User: A tryptophan sits on a strand of this target, an SRPBCC family protein, among largely nonpolar strand and helix residues. How does the starting nanobody meet that site?

Target sequence: MARNRRLILSSPSEVWSLLSDGHRYGEWVTGTQRILAADAHWPEVGARLEVRLGTGPLTIDDTCVVRICEPRRRLELEAKADPFGAARIAMNLIPWGENTLFVLDWHPLLGPGTRMHGFPVDYFVKLRNGMMLTKLARIAVREHGAEPAGRDAPEPPQGPSRALPG

Starting nanobody: QVQLVESGGGLVQAGGSLRLSCAASGFTSSIELMNWFRRAPGKEREFVAAISWNGDITFYTDSVQGRFTISRDHAKNTVSLQMNSLRPEDTAVYYCAALVPLHLNYKLYWGQGTRVTVSA

Predicted starting complex, target first:
Amino acid sequence: MARNRRLILSSPSEVWSLLSDGHRYGEWVTGTQRILAADAHWPEVGARLEVRLGTGPLTIDDTCVVRICEPRRRLELEAKADPFGAARIAMNLIPWGENTLFVLDWHPLLGPGTRMHGFPVDYFVKLRNGMMLTKLARIAVREHGAEPAGRDAPEPPQGPSRALPG
Amino acid sequence: QVQLVESGGGLVQAGGSLRLSCAASGFTSSIELMNWFRRAPGKEREFVAAISWNGDITFYTDSVQGRFTISRDHAKNTVSLQMNSLRPEDTAVYYCAALVPLHLNYKLYWGQGTRVTVSA
């Protein structure tokens, strides 16, 4: 099992808008050549996302299925990795002030007869998933994040936050 | 698709050496990690050694550390396992395996295996 945590400087609703658009997964999931299809009901339970992976002429197609959907809080996907089984991919959006602590868990569904002790899969999965979360965070902040202080937003009237006690 | 073919297994006396080889073909540009696993009679398949696809990082299970060396020939898309100081406990079918990212998942592709027998 591999776990990544990332504080994303964007709200859970704003991050969710990226996860709820199946056609946008290619923007942050490394190695995606093209999103082939996303069910119109994505990310409802049972909805499917079909993807093409690879670079150049050598590609592999795969499908993800939604197993759990709790809007703005939790999305769990199952990917079928024929012939050797499946994995559960769990994404949890935890409110952190006005921002999001994003937790990404990768759980291989291990078949009988193989011991994984000492196998360094978690190391490499954690590295790749960390880079993907960095891309996701950049997209969320660029499109939805709070504007920095000193931008050209209209100044509020003089005051409610300066004039109001607590 | 990744296809893996192992070779180099055989019968060897304890204390001897063998070199296993694994040729990879197909969708090899997306491999992250090449691996050797083994299955001893009556046991589950267990991890032995791994090498990152670019060759920079290697991993070994404790029981083979210092005796086995994993290496990669970039030009031939092959991974080798040099097995020295072999013991009867190393008797197993040895499998080559490739770890490949597949969207949000990871897949482990397996070869057919090559048999190693270490006689006392």

Model: All structures and outcomes here are computed predictions, not experimental measurements. Numbering is sequential along each chain, without an antibody scheme.

The binder's CDR3 loop reaches that tryptophan, target W106, and nearby Y25, V29 and R128. Its framework, CDR1 and CDR2 cover the target stretch around F119, P120 and F124.

User: What does L99Q/H103W/Y106D do in CDR3?

Model: Predicted affinity is lower, so the starting design remains the current lead. The pose changes, and binder Q99 hydrogen-bonds to the backbone of target F124, whereas leucine touched V121. Binder W103 reaches target D62, C64 and A79 but loses V51 and a backbone hydrogen bond to R128. Binder D106 forms a salt bridge with target R128, giving up tyrosine's packing against W106 and V125 and its hydrogen bond to N129. The charge pair may be poor compensation for an aromatic ring.

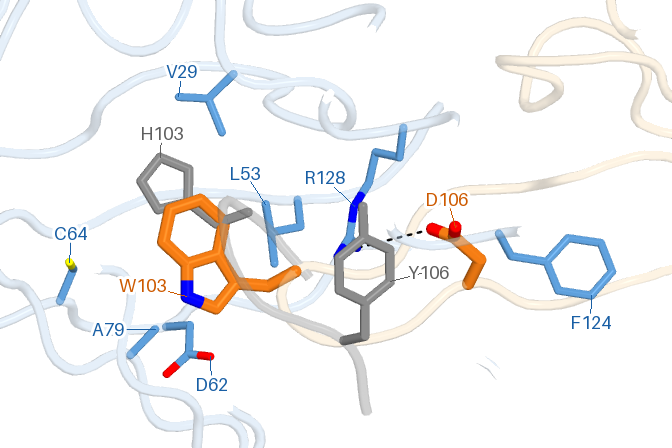
H103W and Y106D are shown with target residues including V29, D62 and R128, with old side chains gray, new ones orange and the target's residues blue. Only one of the repeated predictions is pictured each time, with dashes for its possible hydrogen bonds; the discussion ignores those that don't recur across predictions.

User: And H103W/Y106D/K107F?

Model: This step gives much lower predicted affinity. The binder cannot be placed reliably, so its new contacts are unknown. It replaces the CDR3 side chains that met target V51, W106 and D82, respectively.

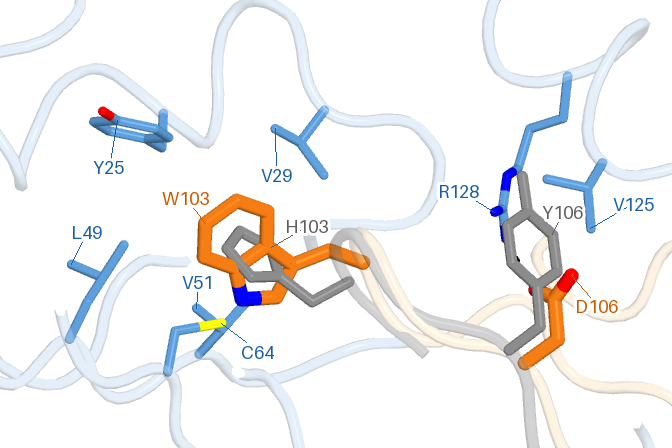
H103W and Y106D appear with target residues including Y25, V51 and R128.

User: What about V100G/Y106D/K107F?

Model: Again predicted affinity is far lower, with no dependable pose. Binder V100 has no stable target contact, though glycine could loosen CDR3. This step shares Y106D/K107F with the previous one, casting suspicion on that pair.

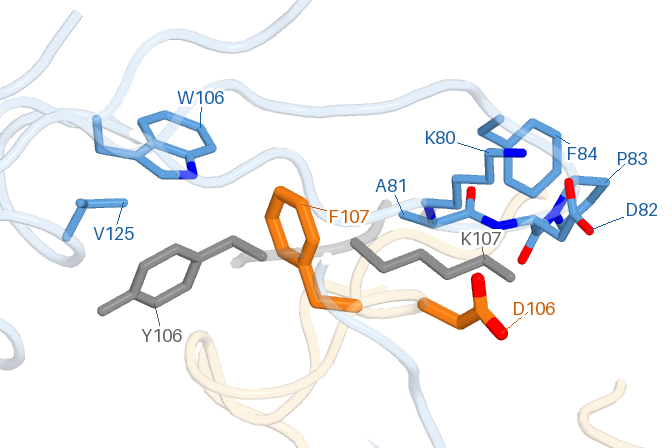
Y106D and K107F are laid onto the earlier design's pose, near target D82, W106 and V125.

User: How does A50I/L102Q/Y109F fare?

Model: Its predicted affinity is much lower, and its placement is uncertain. In the current lead, binder A50 in CDR2 meets target P120, while in CDR3, L102 rests against target L53 and I60, and Y109 grazes that isoleucine. Crowding the proline or putting an amide against nonpolar side chains could each be costly.

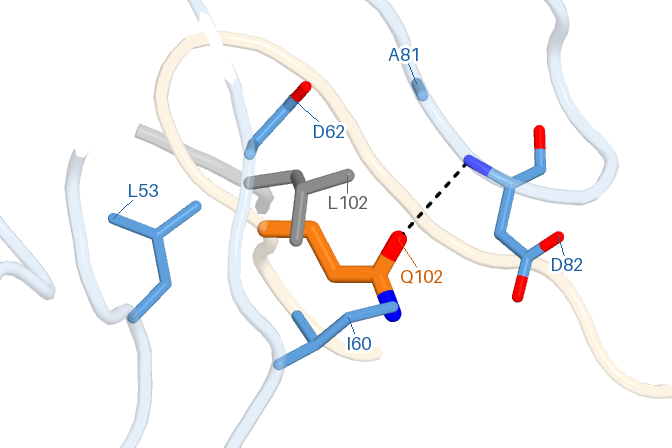
L102Q is shown with target residues including L53, I60 and D62.

User: What happens with N105V/Y106Q/L108F?

Model: Predicted affinity is far lower. These CDR3 positions originally touch target A79 and A87, the W106 region, and F119, respectively. Glutamine keeps hydrogen-bonding ability but lacks tyrosine's broad ring, a possible cause that no trustworthy pose is available to support.

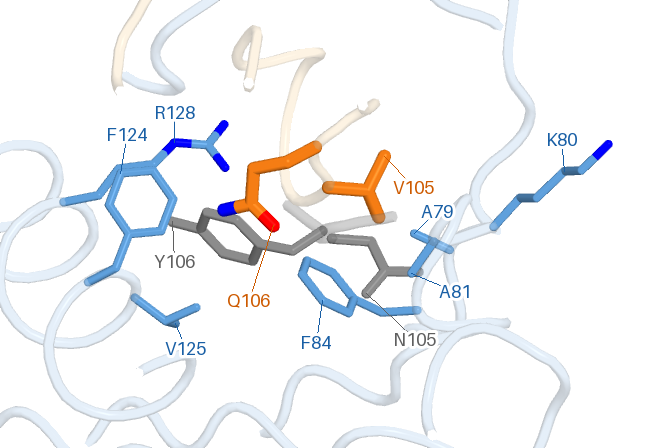
N105V and Y106Q appear near target A79, V125 and R128.

User: And K107F alone?

Model: By itself it makes predicted affinity much lower and leaves the pose unresolved. Binder K107 lies against target D82, so a flexible, positive side chain plausibly suits that acidic neighbor better than a phenyl ring. This mutation could account for both earlier losses that included it, which weakens them as evidence against Y106D.

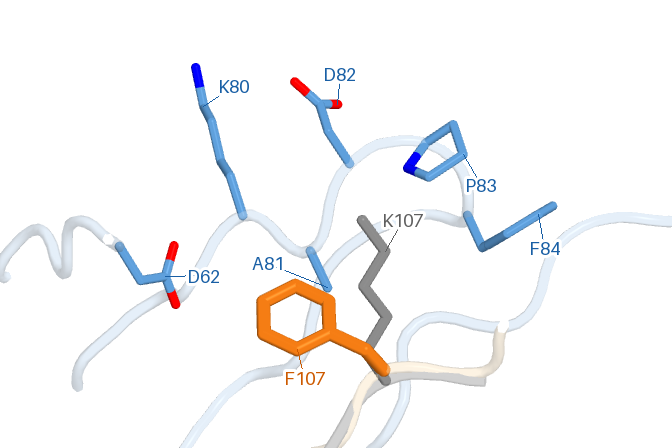
K107F is laid onto the earlier design's pose, beside target K80, D82 and P83.

User: What comes of F27V/N105W/Y106W?

Model: Much lower predicted affinity, without a credible placement. Valine shrinks the CDR1 side chain that covered target G54, L58 and I60. Meanwhile, adjacent tryptophans in CDR3 may overfill the space by target A87 and W106.

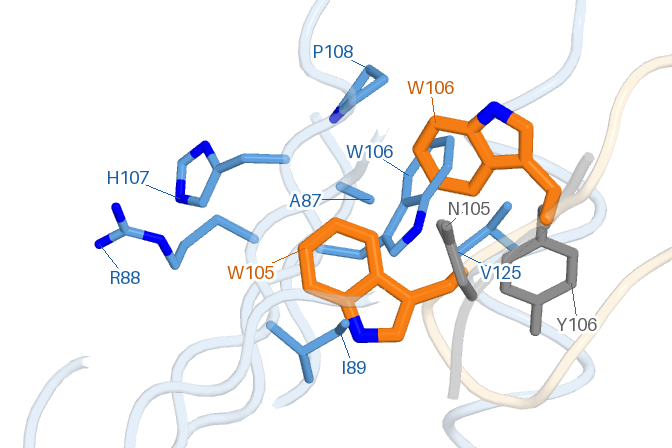
N105W and Y106W are laid onto the earlier design's pose, near target A87, I89 and W106.

User: Outside CDR3, what does G26L/N35D/S52Y do?

Model: Predicted affinity comes out far lower. In the current lead's CDR1, G26 skims target L58 and N35 meets target F119, while S52 in CDR2 meets target F124. A charge beside F119 or added bulk elsewhere might hurt, but the variant's geometry is too uncertain to tell.

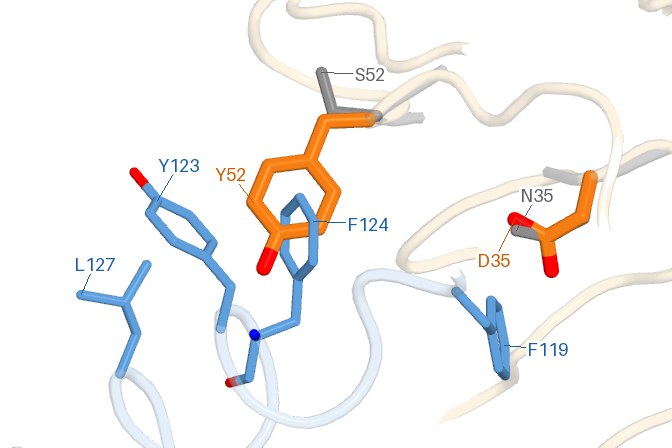
S52Y and N35D are laid onto the earlier design's pose, with target F119, Y123, F124 and L127.

User: How about S52M/P101A/H103F?

Model: Predicted affinity is higher, and this becomes the current lead. Binder M52 and A101 keep their respective target partners, F124 and R128. Binder F103 retains target V29 and V51, loses L53, and adds Y25, L49, D62 and C64, while its backbone hydrogen bond moves from R128 to D62. Phenylalanine may suit this mostly hydrophobic pocket better than histidine, though the three mutations are not separated.

Elsewhere, binder E32 gains a salt bridge to target R128, and some framework contacts with target G113 and T114 disappear.

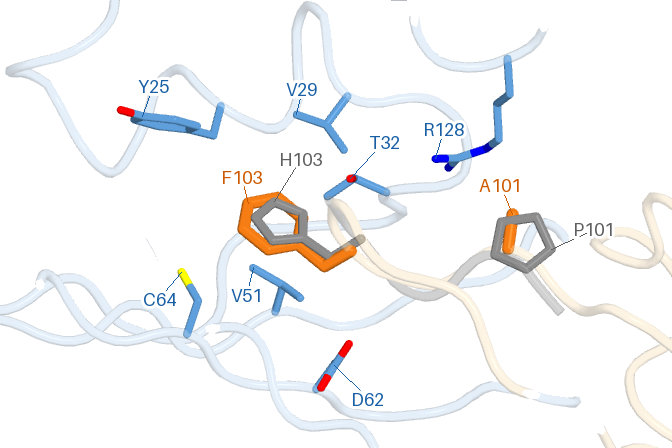
H103F and P101A are shown with target residues including Y25, V51, D62 and R128.

User: What does N54G change?

Model: Predicted affinity is about the same, so the mutation is not kept. Neither residue at this CDR2 position contacts the target consistently, which may explain the indifference. Binder K107 loses a contact with target A81 at no evident cost.

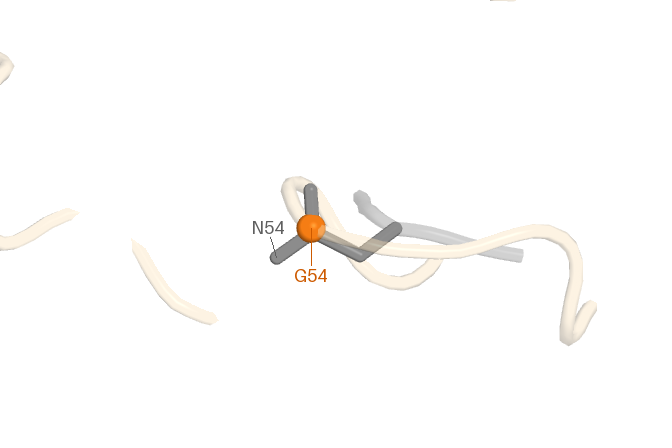
N54G is shown with no target residue close enough to draw.

User: And N105T?

Model: It gives higher predicted affinity and joins the current lead. By now binder N105 hydrogen-bonds to target W106 and the backbone of A79. Threonine keeps the W106 bond and packing against A79, but drops the backbone bond and contact with A87. Binder I31 picks up target T30, F124 and R128, while binder E32 loses its salt bridge.

A compact, branched hydroxyl side chain may seat CDR3 better, but the contacts alone do not explain the gain.

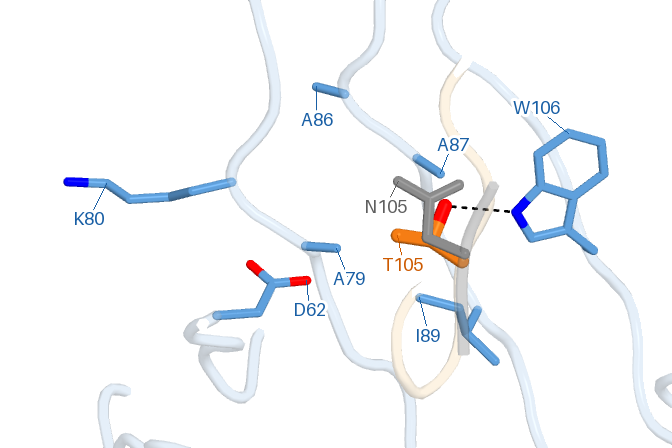
N105T appears with target residues including A79, A87 and W106.

User: What follows from A50V/I57L/Y106N?

Model: Predicted affinity is much lower, and no reliable pose emerges. In the current lead's CDR2, A50 touches target P120 and I57 brushes target Y123. Binder Y106 packs against target W106, F124, V125 and R128 and hydrogen-bonds to R128 and N129. Asparagine is probably too short to do both jobs, although the CDR2 mutations may contribute.

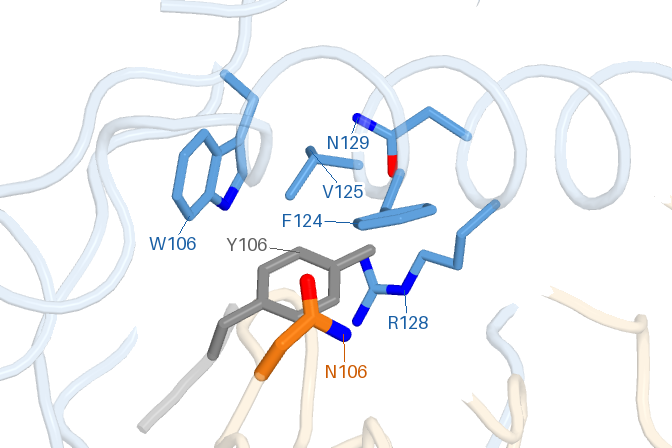
Y106N is shown with target W106, F124, V125, R128 and N129.

User: How does L99Q/A101H/T105P compare?

Model: Far lower in predicted affinity, and differently posed. Binder position 99 trades target V121 and F124 for F119, and position 101 moves from target R128 to L53. Binder P105 touches target W106 and V121 but lacks threonine's hydrogen bond. Proline also restricts the backbone, so it may reshape CDR3.

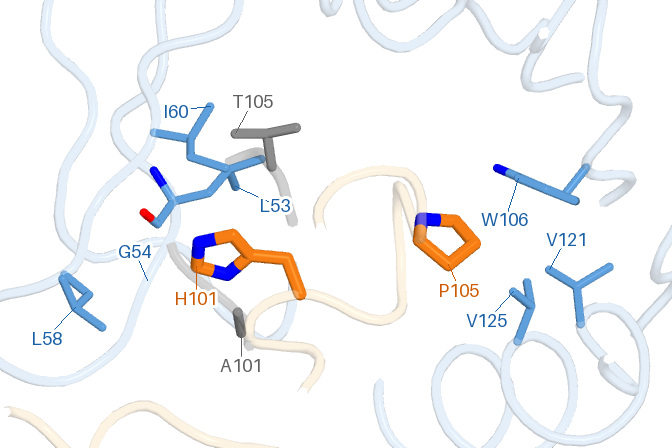
T105P and A101H are shown near target L53, W106 and V121, with the old binder laid onto the new pose.

User: What about E32P/N35W/L102H?

Model: Predicted affinity is higher, and all three mutations carry forward. In CDR1, P32 rests on target F124, which glutamate only grazed, and W35 covers target P120 and V121, whereas asparagine met F119. Both bring nonpolar surface to a nonpolar helix. In CDR3, H102 keeps target L53, gives up I60 and hydrogen-bonds to D62, which leucine's side chain cannot do.

Binder L108 also gains target F84 and M116, while binder I31 loses its recent contacts. No single mutation can take the credit.

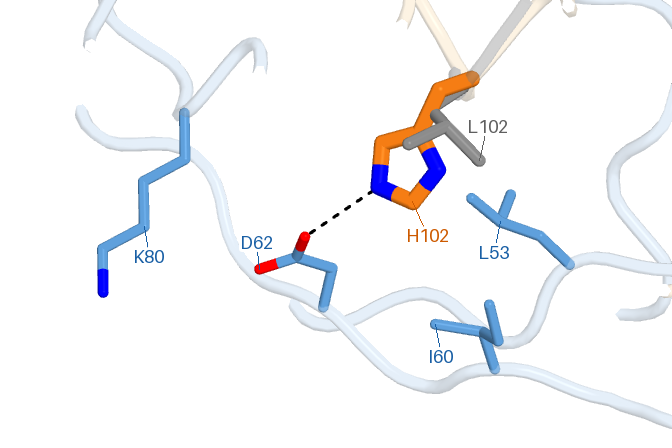
L102H appears with target L53, I60, D62 and K80.

User: And P32W/T105V/L108F?

Model: This step makes predicted affinity much lower. Binder W32 adds target L127, R128 and a hydrogen bond to the F124 backbone. Binder V105 packs among target A79, A87, I89 and W106 but loses the hydrogen bond to W106. Binder F108 shifts to target W106, G113 and V121, abandoning leucine's contacts with P83, F84 and M116 and its backbone pairing with D82. The new contacts apparently cannot replace those anchors.

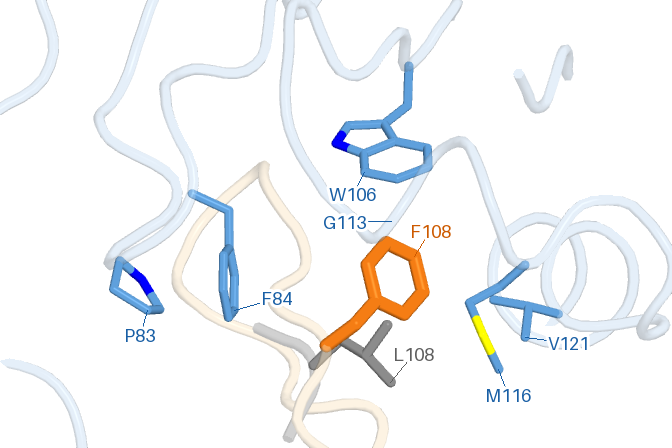
L108F is shown with target residues including P83, F84, W106 and M116.

User: What does H102N do?

Model: Predicted affinity is far lower, so histidine stays. Asparagine still hydrogen-bonds to target D62 but loses the ring's packing against L53 and D62. Since leucine also reached L53, the likely lesson is that this position needs packing, and a hydrogen bond alone is insufficient.

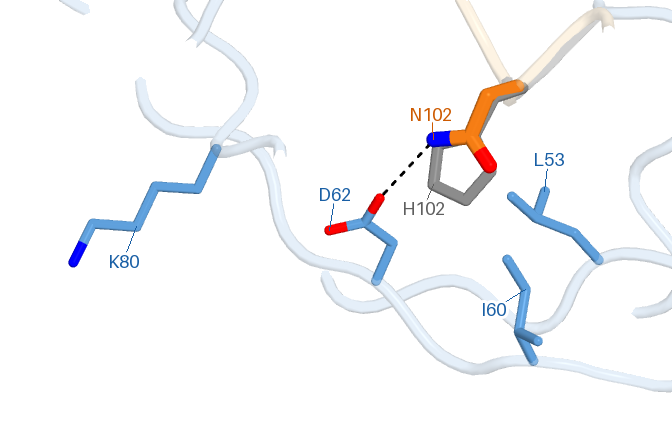
H102N appears with target L53, I60, D62 and K80.

User: Which design is best overall, and what does this target want?

Model: The best carries E32P/N35W/S52M/P101A/L102H/H103F/N105T, with much higher predicted affinity than the start and a confidently modelled interface.

Final sequence: QVQLVESGGGLVQAGGSLRLSCAASGFTSSIPLMWWFRRAPGKEREFVAAIMWNGDITFYTDSVQGRFTISRDHAKNTVSLQMNSLRPEDTAVYYCAALVAHFLTYKLYWGQGTRVTVSA

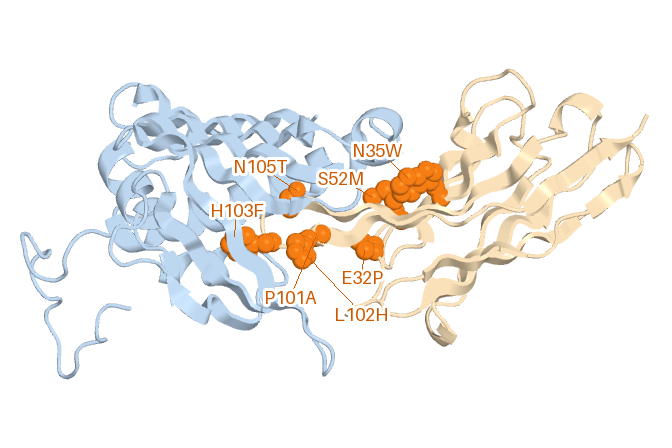
The whole final complex shows the target in pale blue and the binder in pale orange, with side chains that differ from the start as orange spheres.

The predictions favor a CDR3 that combines hydrophobic packing with a few well-placed hydrogen bonds. Binder F103 and L104 fill the region around target Y25 and V29. Binder H102 offers a polar ring to target L53 and D62, and T105 a small polar partner to target W106. Binder Y106 spans target W106, V125, R128 and N129, while binder L108 pairs with the backbone of target D82 and lies against P83 and F84. Outside that loop, the predictions favor nonpolar cover for target P120 through F124, supplied in part by binder P32, W35 and M52, although these arrive only in combinations.

The clearest things to avoid are asparagine at binder position 102 and, at least in the starting design, phenylalanine at 107. Every step replacing binder Y106, L99 or L108, enlarging A50, or making position 105 nonpolar also has lower predicted affinity, but those mutations always come with others, so their individual costs remain uncertain.